# Reading a Helical Binder Against a DtxR-Family Repressor, Residue by Residue

The surface covered here is a broad, greasy patch formed almost entirely by helices. Aromatic side chains dominate its middle, while acidic residues, lysines and histidines ring the edge. It belongs to an iron-dependent repressor of the DtxR family, from a Lachnospiraceae bacterium; proteins of this family typically switch genes off in response to metal ions. The binder is a 76-residue miniprotein that lays two helices across the patch.

Everything below, structures and binding effects alike, comes from computation; none of it has been measured at the bench.

Target sequence: MEENFYTLKGYEIKNHSEFSHTMEDYLEMIYRIASKNQYIRVNELAQMLHVSPPSSSKMVKKIKEQGYVEFEPYGIIKLTKKGKKLGQYLLHRHDVLNKFFCYINHSKSELEMVEKIEHYINEETIYHVEEFLKKHCK

Starting binder sequence: MDDDEKRLLKRIILRILAAIVKLIIKIKKRKKAKKKAKGSHHYYYYYYYYDDDDDDVIKSLEMLMRQAIQLLRQLQ

The predicted pose of the binder on its target:
């Protein structure tokens, strides 16, 4: 069974597109840290994303409201099961696109381009990119 | 590269090109709205200061698009 995050996010993006992309950036970073350390603090997240602590706290509250994180005392952020699933996909999307752009550009890293375009590429396309990479890359 | 692999790569490239086009259109729409607002002297300084990242993003997207189109041509 495949969950269609882009259908639900597409509806939200139609109304608040910049917010949805910002939420993905936050959740991806939360996943990078909290999956290893079980949590991240809101001020640490703000530092890593180069945003103010009040902005970080405000966005984390919105991410909590959508069921992706728990926001505990002392600024502690933990992923829910739903948050882990989406975070894992977002990190995977980022890595797959970087490998693909490196393949077509014959380069070692394309992170800047990935960050600019990744929010606009649907999950089906990511699956096809991954399928291609498995056949042509190790 | 065999014909099946070429077909898969063409499909991927076309979808990425579509995403790039949608993004460029979105950025240009935002710039057009800002240009209309620039009729005020106060708004000109504010929007000019924030617009330079949009131009850099468009240039980067156009470069990726050209590279993808070149690869697509090589697959034909």
């Amino acid at each position: 069974m495949e969950e269609n995050f882009y259908t639900l996010k597409g509806y939200e993006i139609k109304n608040h597109s910049e917010f949805s992309h910002t939420m993905e950036d936050y959740l991806e970073m939360i996943y990078r840290i909290a999956s290893k350390n079980q949590y991240i603090r809101v001020n640490e997240l703000a530092q890593m994303l180069h945003v103010s602590p009040p902005s970080s706290s405000k966005m984390v509250k919105k991410i909590k409201e959508q069921g992706y994180v728990e926001f505990e005392p002392y600024g502690i952020i933990k992923l829910t099961k739903k948050g882990k699933k989406l975070g894992q996909y977002l990190l995977h999307r980022h890595d797959v696109l970087n490998k693909f752009f490196c393949y077509i550009n014959h380069s070692k890293s394309e992170l800047e381009m990935v960050e600019k375009i990744e929010h606009y590429i649907n999950e089906e396309t990511i699956y096809h990119v991954e399928e291609f990479l498995k056949k042509h890359c190790k | 590269m065999d014909d099946d692999e070429k077909r898969l790569l063409k499909r991927i490239i076309l979808r990425i090109l579509a995403a790039i086009v949608k993004l460029i259109i979105k950025i240009k729409k935002r710039k057009k709205a800002k240009k209309k607002a620039k009729g005020s002297h106060h708004y000109y300084y504010y929007y000019y200061y924030y617009d330079d990242d949009d131009d850099d993003v468009i240039k980067s997207l156009e470069m990726l698009m050209r590279q993808a189109i070149q690869l697509l041509r090589q697959l034909q």

On the target, F100, F101, Y120 and F132 form the aromatic center, with I104, M113 and I117 extending it. E18, E112, E124, K116, H128 and H136 supply charge and polarity around it.

The binder's helix 1 does most of the covering. L8, L9, I12 and I16 sit over the target's phenylalanines, A19 and L23 lie against Y120, and I20 meets I117. Around them, R15 pairs with E124, R30 pairs with E18, and R11 hydrogen-bonds to H128. Helix 2 adds V57 on K116, L64 on F101 and M113, Q67 hydrogen-bonded to N105, and L71 on I104.

Each mutant below is built on the running best, which at first is the starting design. Try to guess each outcome before reading it.

## 1. L9Y and Q67D

Two mutations come together. On helix 1, L9 sits between the target's F100 and F132. On helix 2, Q67 hydrogen-bonds to the target's N105. One becomes tyrosine, the other aspartate.

Per the model, binding after L9Y and Q67D, relative to the running best, moves sharply downward. No reliable structure of the complex emerges, so there are no new contacts to read. Tyrosine probably brings too much bulk and a polar hydroxyl to a greasy spot, but the pair cannot be untangled. The starting design stays the running best.

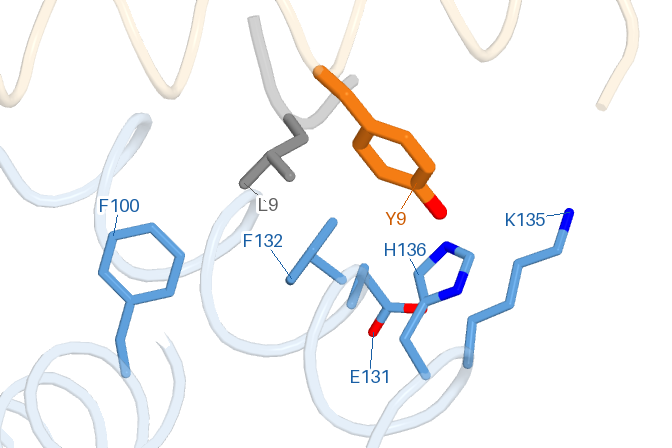
L9Y, with the old side chain in gray, the new one in orange and the target's F100, E131, F132, K135 and H136 in blue. Dashes in these pictures mark polar contacts in a single prediction; the discussion ignores those that don't recur across predictions.

## 2. I12F

I12 is central to helix 1, touching four target residues: F100, H128, V129 and F132. Here it becomes phenylalanine, which is still greasy but larger.

I12F is predicted to yield a binder that, compared to the running best, grips the target far less firmly. Again the model cannot place the binder with confidence. A likely reason is size: a residue already hemmed in by four neighbors may leave no room for an aromatic ring. The starting design is kept.

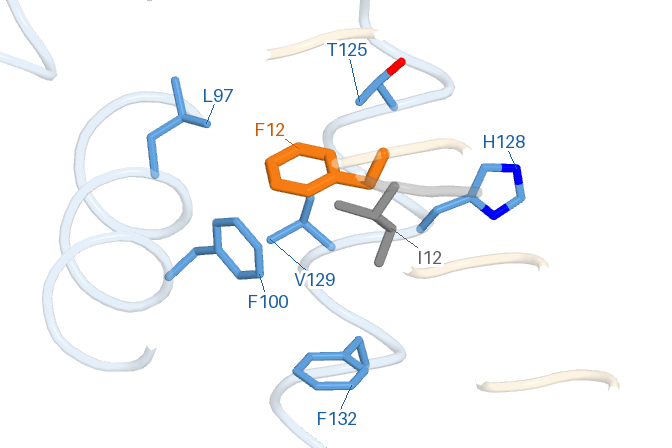
I12F, shown with the target's L97, F100, T125, H128, V129 and F132.

## 3. L8H and K26A

L8 lies near the start of helix 1, against the target's H128, E131 and F132. Further along the same helix, K26 rests on Y120 and hydrogen-bonds to it and to S17. The mutations swap in histidine and alanine.

Following L8H and K26A, this binder is expected to bind the target much less tightly. No dependable structure shows what the new residues do. Histidine is more polar than leucine and probably suits F132 less well, though losing the lysine could matter too. The running best does not change.

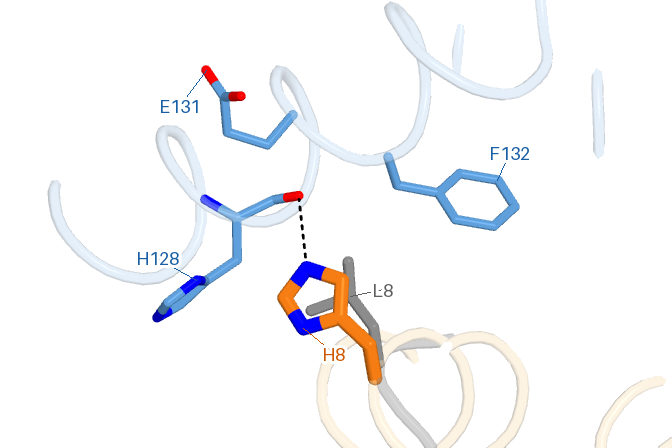
L8H, shown with the target's H128, E131 and F132.

## 4. L9I and R11N

Position 9, between F100 and F132, is mutated again, this time to isoleucine, a greasy residue of the same size. R11, which hydrogen-bonds to the target's H128, becomes the shorter, uncharged asparagine.

Per the model, binding after L9I and R11N, relative to the running best, moves far downward. The predicted complex is too uncertain to read contacts from. Asparagine may simply be too short to reach H128, but the isoleucine could share the blame. The starting design remains the one to beat.

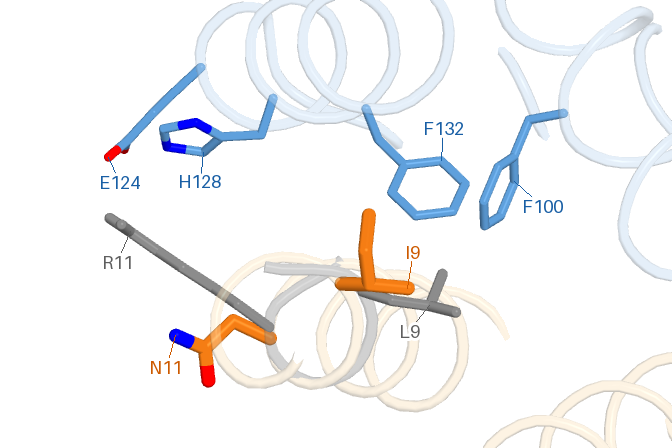
L9I and R11N, laid onto the earlier design's pose, with the target's F100, E124, H128 and F132.

## 5. L8I and L61E

L8 again faces H128, E131 and F132, and now becomes isoleucine. On helix 2, L61 only grazes the target's M113; it becomes glutamate.

L8I and L61E are predicted to yield a binder that, compared to the running best, grips the target less firmly. The drop is plain, and no trustworthy structure accompanies it. One plausible cause is the negative charge that glutamate brings close to greasy M113, but the two mutations are not separated. Neither is carried forward.

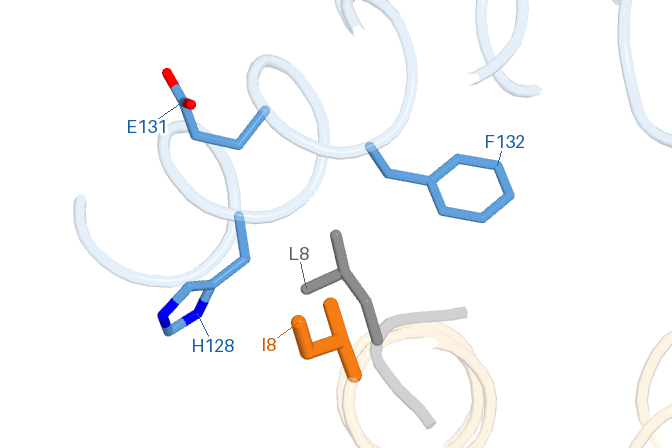
L8I, shown with the target's H128, E131 and F132.

## 6. L9W and R30H

Tryptophan, the largest side chain, replaces L9 between F100 and F132. At the far end of helix 1, R30, which forms a salt bridge with the target's E18, becomes histidine.

Following L9W and R30H, this binder is expected to bind the target much less tightly. The model settles on no clear arrangement. Tryptophan is probably too bulky for the space between the two phenylalanines, though the contribution of R30H remains unknown. The starting design stays in place.

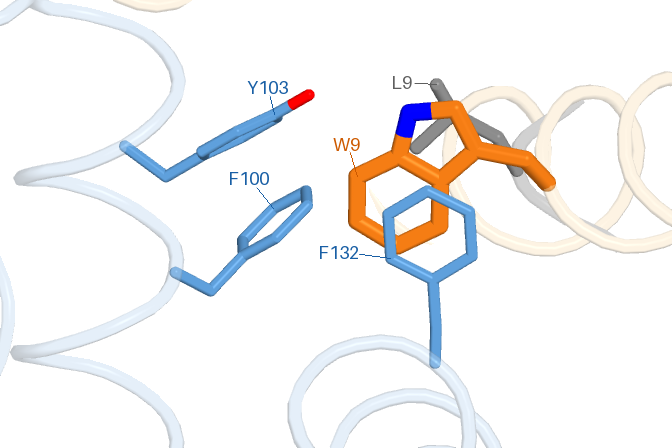
L9W, shown with the target's F100, Y103 and F132.

## 7. R30E and V57L

R30 is mutated again, now to glutamate, reversing its charge opposite the target's E18. On helix 2, V57, which rests against K116, becomes the larger leucine.

Per the model, binding after R30E and V57L, relative to the running best, moves upward. That may surprise: E30 now sits near E18, like charge facing like charge, and the old salt bridge is gone. L57 keeps its contact with K116, L23 gains I117, and L71 loses I104. The extra greasy surface of leucine may help, but the two mutations were not tested apart. This mutant becomes the running best.

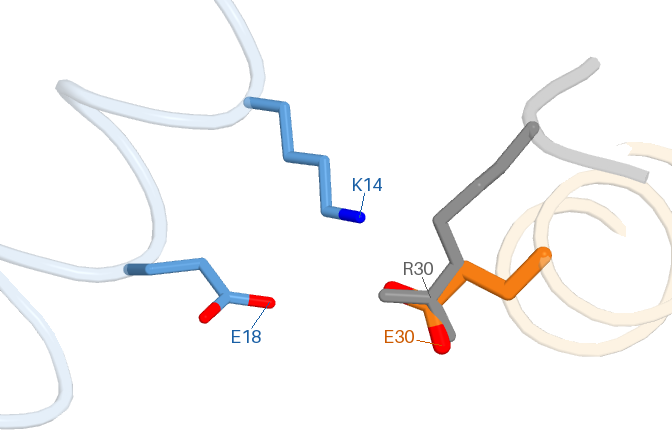
R30E, shown with the target's K14 and E18.

## 8. Y48W

Y48 belongs to the tyrosine-rich stretch leading into the second half of the binder, and makes no lasting contact with the target. It becomes tryptophan.

Y48W is predicted to yield a binder that, compared to the running best, grips the target about as firmly. W48 makes no lasting contact either. Exchanging one aromatic residue for another away from the interface would be expected to change little. The mutation is not kept.

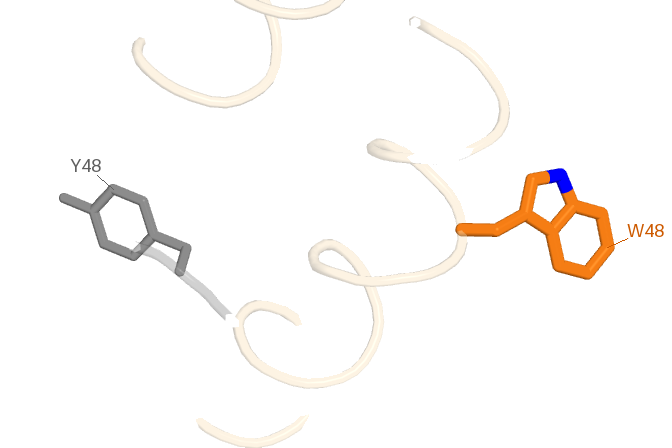
Y48W, with the old binder laid onto the new pose and no target residue close enough to draw.

## 9. L8S

L8 is tested alone this time. Its greasy side chain, set against H128, E131 and F132, becomes serine, which is small and polar.

Following L8S, this binder is expected to bind the target much less tightly. Confidence in the complex is lost along with the leucine. With no partner mutation to share the blame, the result suggests that this position needs a greasy side chain of some size to cover F132. The running best keeps its leucine.

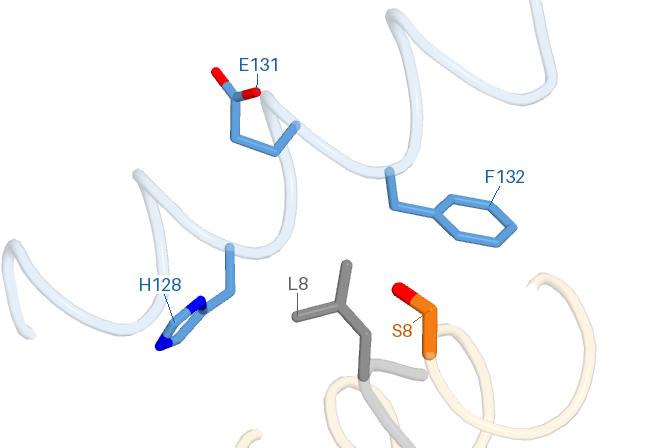
L8S, shown with the target's H128, E131 and F132.

## 10. L23A

L23, in the second half of helix 1, touches the target's K116, I117 and Y120. Alanine cuts its side chain down to a single methyl group.

Per the model, binding after L23A, relative to the running best, moves upward. A23 keeps only Y120, and both L8 and I12 lose their contact with F132, so the contact list shrinks while the prediction improves. Perhaps the smaller residue relieves crowding near Y120, but the contacts do not establish this. L23A joins the running best.

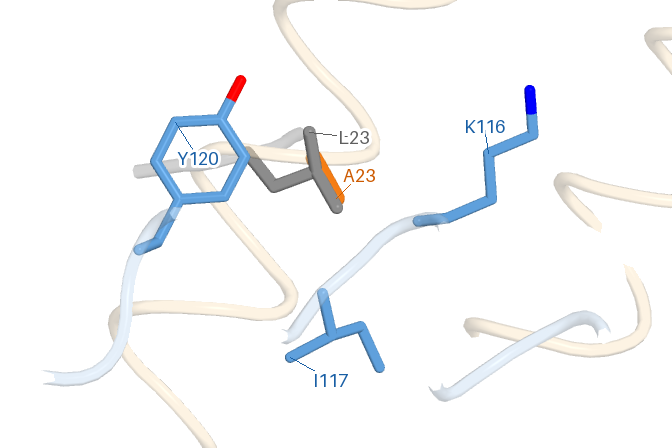
L23A, shown with the target's K116, I117 and Y120.

## 11. A19Y and L57W

A19, on helix 1, nestles against the target's Y120 and I121. L57, on helix 2, lies along E112 and K116. Both become large aromatic residues, tyrosine and tryptophan.

A19Y and L57W are predicted to yield a binder that, compared to the running best, grips the target far less firmly. No confident structure survives. Two large side chains probably ask for more room than the closely fitted helices offer, although either one alone might be enough to cause the loss. Both mutations are dropped.

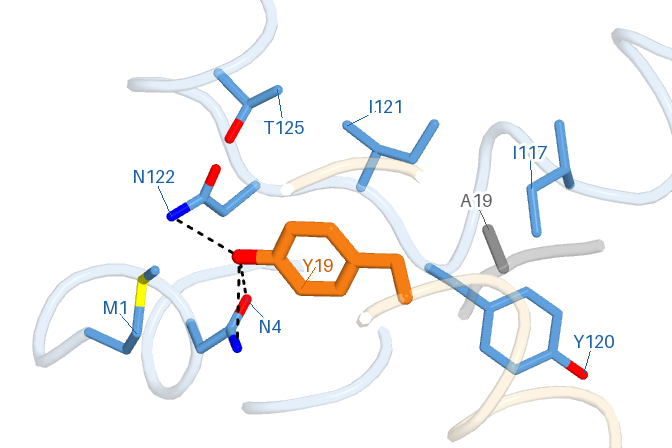
A19Y, shown with the target's M1, N4, I117, Y120, I121, N122 and T125.

## 12. L71F

L71 sits near the end of helix 2 and, in the running best, has no lasting contact with the target. It becomes phenylalanine.

Following L71F, this binder is expected to bind the target much less tightly. F71 finds no lasting contact either, but the whole binder shifts on the surface, and I13 now meets F100. The contacts do not explain so large a drop. L71 stays.

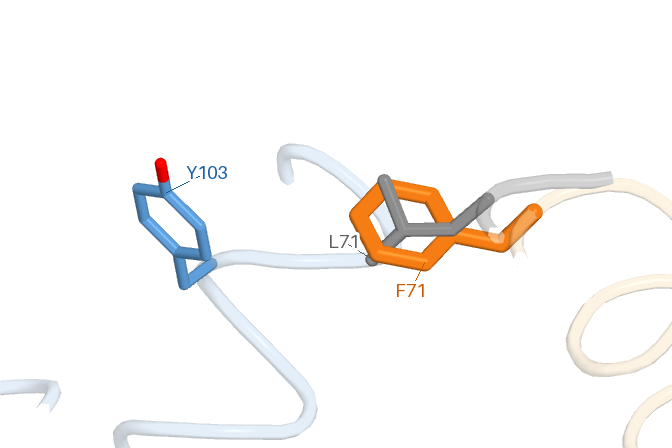
L71F, shown with the target's Y103.

## 13. L8W

L8, at this stage touching only H128, becomes tryptophan, which is still greasy but much larger.

Per the model, binding after L8W, relative to the running best, moves downward. Yet W8 reaches more of the target: E131, F132, K135 and H136. R15 also pairs with E124, and S60 hydrogen-bonds to K116. Against that, I16 loses F101, A19 loses I121 and K22 loses Y120. The bulky ring may win its own contacts at the expense of its neighbors'. The running best stands.

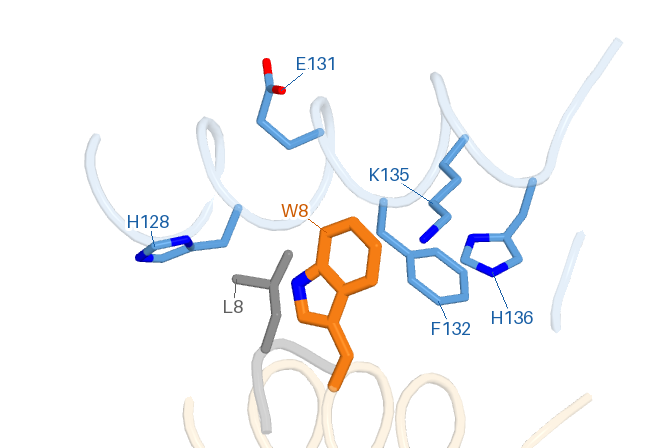
L8W, shown with the target's H128, E131, F132, K135 and H136.

## 14. E5Q and D56R

E5, near the start of helix 1, rests against the target's H136. D56, just before L57, has no lasting contact. The first becomes neutral glutamine, and the second switches from negative to positive as arginine.

E5Q and D56R are predicted to yield a binder that, compared to the running best, grips the target more firmly. Q5 still touches H136, while R56 forms a salt bridge with E112. L8 regains F132 and A23 gains I117. The new pairing of opposite charges is a likely source of the gain, though this mutant alone does not isolate it. Both mutations are carried forward.

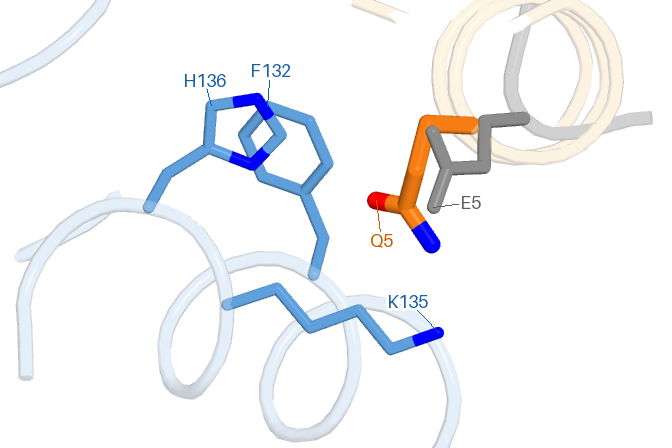
E5Q, shown with the target's F132, K135 and H136.

## 15. I16D and K26Y

I16, midway along helix 1, lies among the target's F100, F101 and I121. K26 is only loosely near E18, H21 and Y120. They become aspartate and tyrosine.

Following I16D and K26Y, this binder is expected to bind the target much less tightly. The model offers no dependable complex. Placing a negative charge among phenylalanines and an isoleucine is the likeliest problem, but K26Y may contribute. The running best is unchanged.

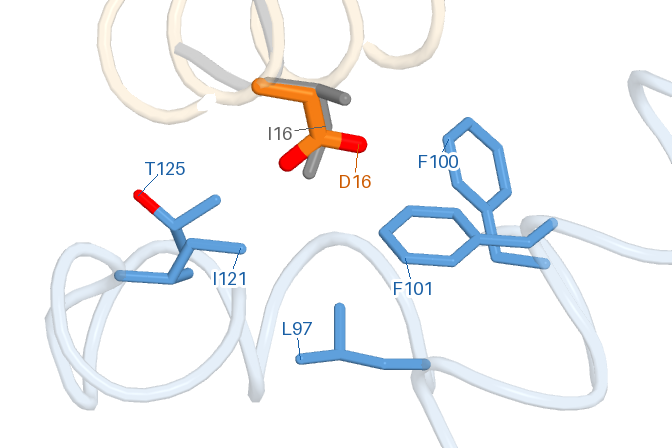
I16D, laid onto the earlier design's pose, with the target's L97, F100, F101, I121 and T125.

## 16. Q5E

Position 5 returns to its original glutamate while R56 stays in place. Q5 rests against the target's H136.

Per the model, binding after Q5E, relative to the running best, moves neither up nor down to any real extent. E5 still touches H136, though M1 loses that residue and A23 loses I117. Since either side chain serves about equally well here, most of the earlier gain probably came from D56R. Glutamine is kept.

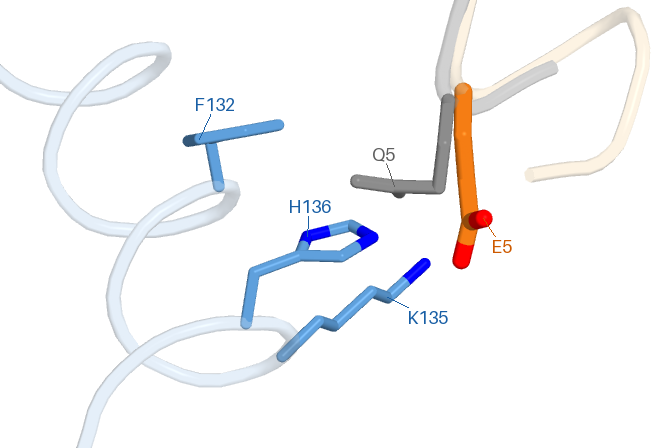
Q5E, shown with the target's F132, K135 and H136.

## 17. L57K

L57, on helix 2, now lies against the target's E112. It becomes lysine, long but positively charged.

L57K is predicted to yield a binder that, compared to the running best, grips the target far less firmly. K57 ends up against K116, and two positive charges so close together should repel. R11 gains H128 and L61 gains K116, but A23 and L61 both lose I117, and S60 loses M113. Leucine stays at 57.

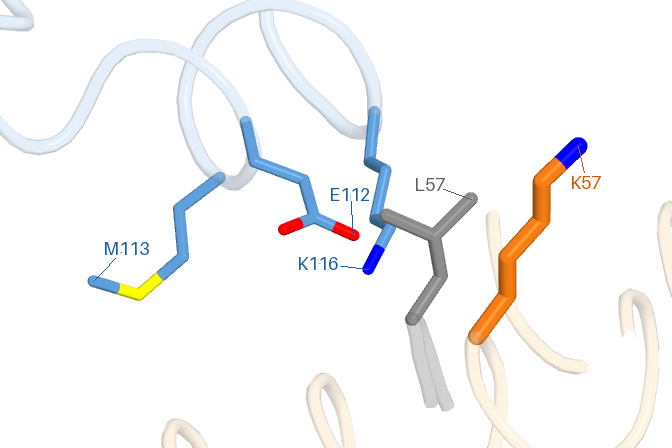
L57K, shown with the target's E112, M113 and K116.

## 18. Q67N

Q67, on helix 2, has only fleeting contact with the target's I104 and N105. Asparagine keeps the same amide group on a shorter side chain.

Following Q67N, this binder is expected to bind the target more tightly. N67 settles against I104 and hydrogen-bonds to N105. The shorter side chain probably places its amide better for a polar partner. Q67N enters the running best.

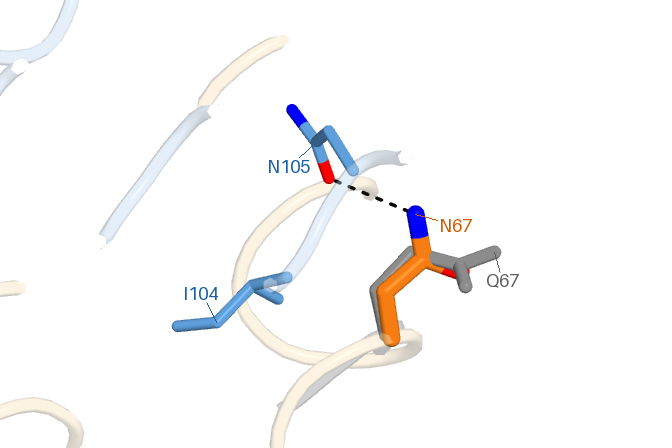
Q67N, shown with the target's I104 and N105.

## 19. A23Y and L64V

A23, resting on the target's Y120, becomes tyrosine. On helix 2, L64, which touches F101, I104 and M113, becomes the smaller valine.

Per the model, binding after A23Y and L64V, relative to the running best, moves sharply downward. Y23 touches K116, I117 and Y120, while V64 keeps F101 and M113 but loses I104; S60 also loses M113. Valine's smaller greasy surface may explain part of the drop, and the bulk at 23 may explain the rest. Neither mutation is kept.

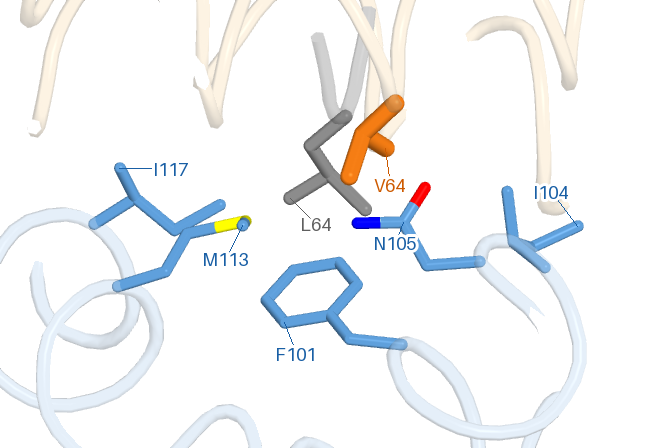
L64V, shown with the target's F101, I104, N105, M113 and I117.

## The final design

The overall best is therefore the mutant carrying Q67N on top of R30E, V57L, L23A, E5Q and D56R. It is predicted to bind far better than the starting design, with a confidently modelled interface.

Final binder sequence: MDDDQKRLLKRIILRILAAIVKAIIKIKKEKKAKKKAKGSHHYYYYYYYYDDDDDRLIKSLEMLMRNAIQLLRQLQ

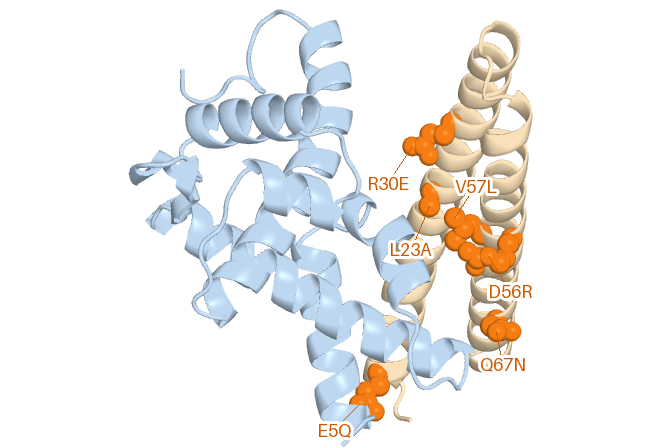
The whole final complex, with the target in pale blue, the binder in pale orange and the side chains that differ from the start as orange spheres.

## What this target wants from a binder

The predictions favor a greasy ridge along helix 1, set against the target's aromatic center. L8, L9, I12 and I16 carry it, and F100, F101 and F132 receive it. Position 8 gives the clearest lesson: serine and tryptophan each do worse there on their own, so leucine's middling size and greasy character both seem to matter. I12 does not tolerate phenylalanine. Every change at L9 does badly and so does the one at I16, but always with a partner mutation, so those cases are less certain.

Near Y120, small looks better. Alanine at 23 improves on leucine, and the poor results of tyrosine at 19 and 23 agree, though each came with a second mutation.

On helix 2, L57 and L64 cover E112, K116, F101, I104 and M113. Leucine serves well at 57, where lysine, close to K116, is strongly disfavored. Asparagine at 67 suits I104 and N105 better than glutamine does.

Charge helps at the edge when it is opposite to its partner. R56 with E112 is the best-supported case, and the final model also pairs R15 with E124, K26 with E18 and D2 with K135. Position 30 urges caution, since losing its salt bridge did not prevent an improvement.

What to avoid, then, is charge or polarity within the aromatic center, oversized rings where the helices fit closely, and like charges face to face at K116. A longer contact list is no guarantee either: L8W gains contacts and is predicted to bind worse, while L23A loses them and is predicted to bind better.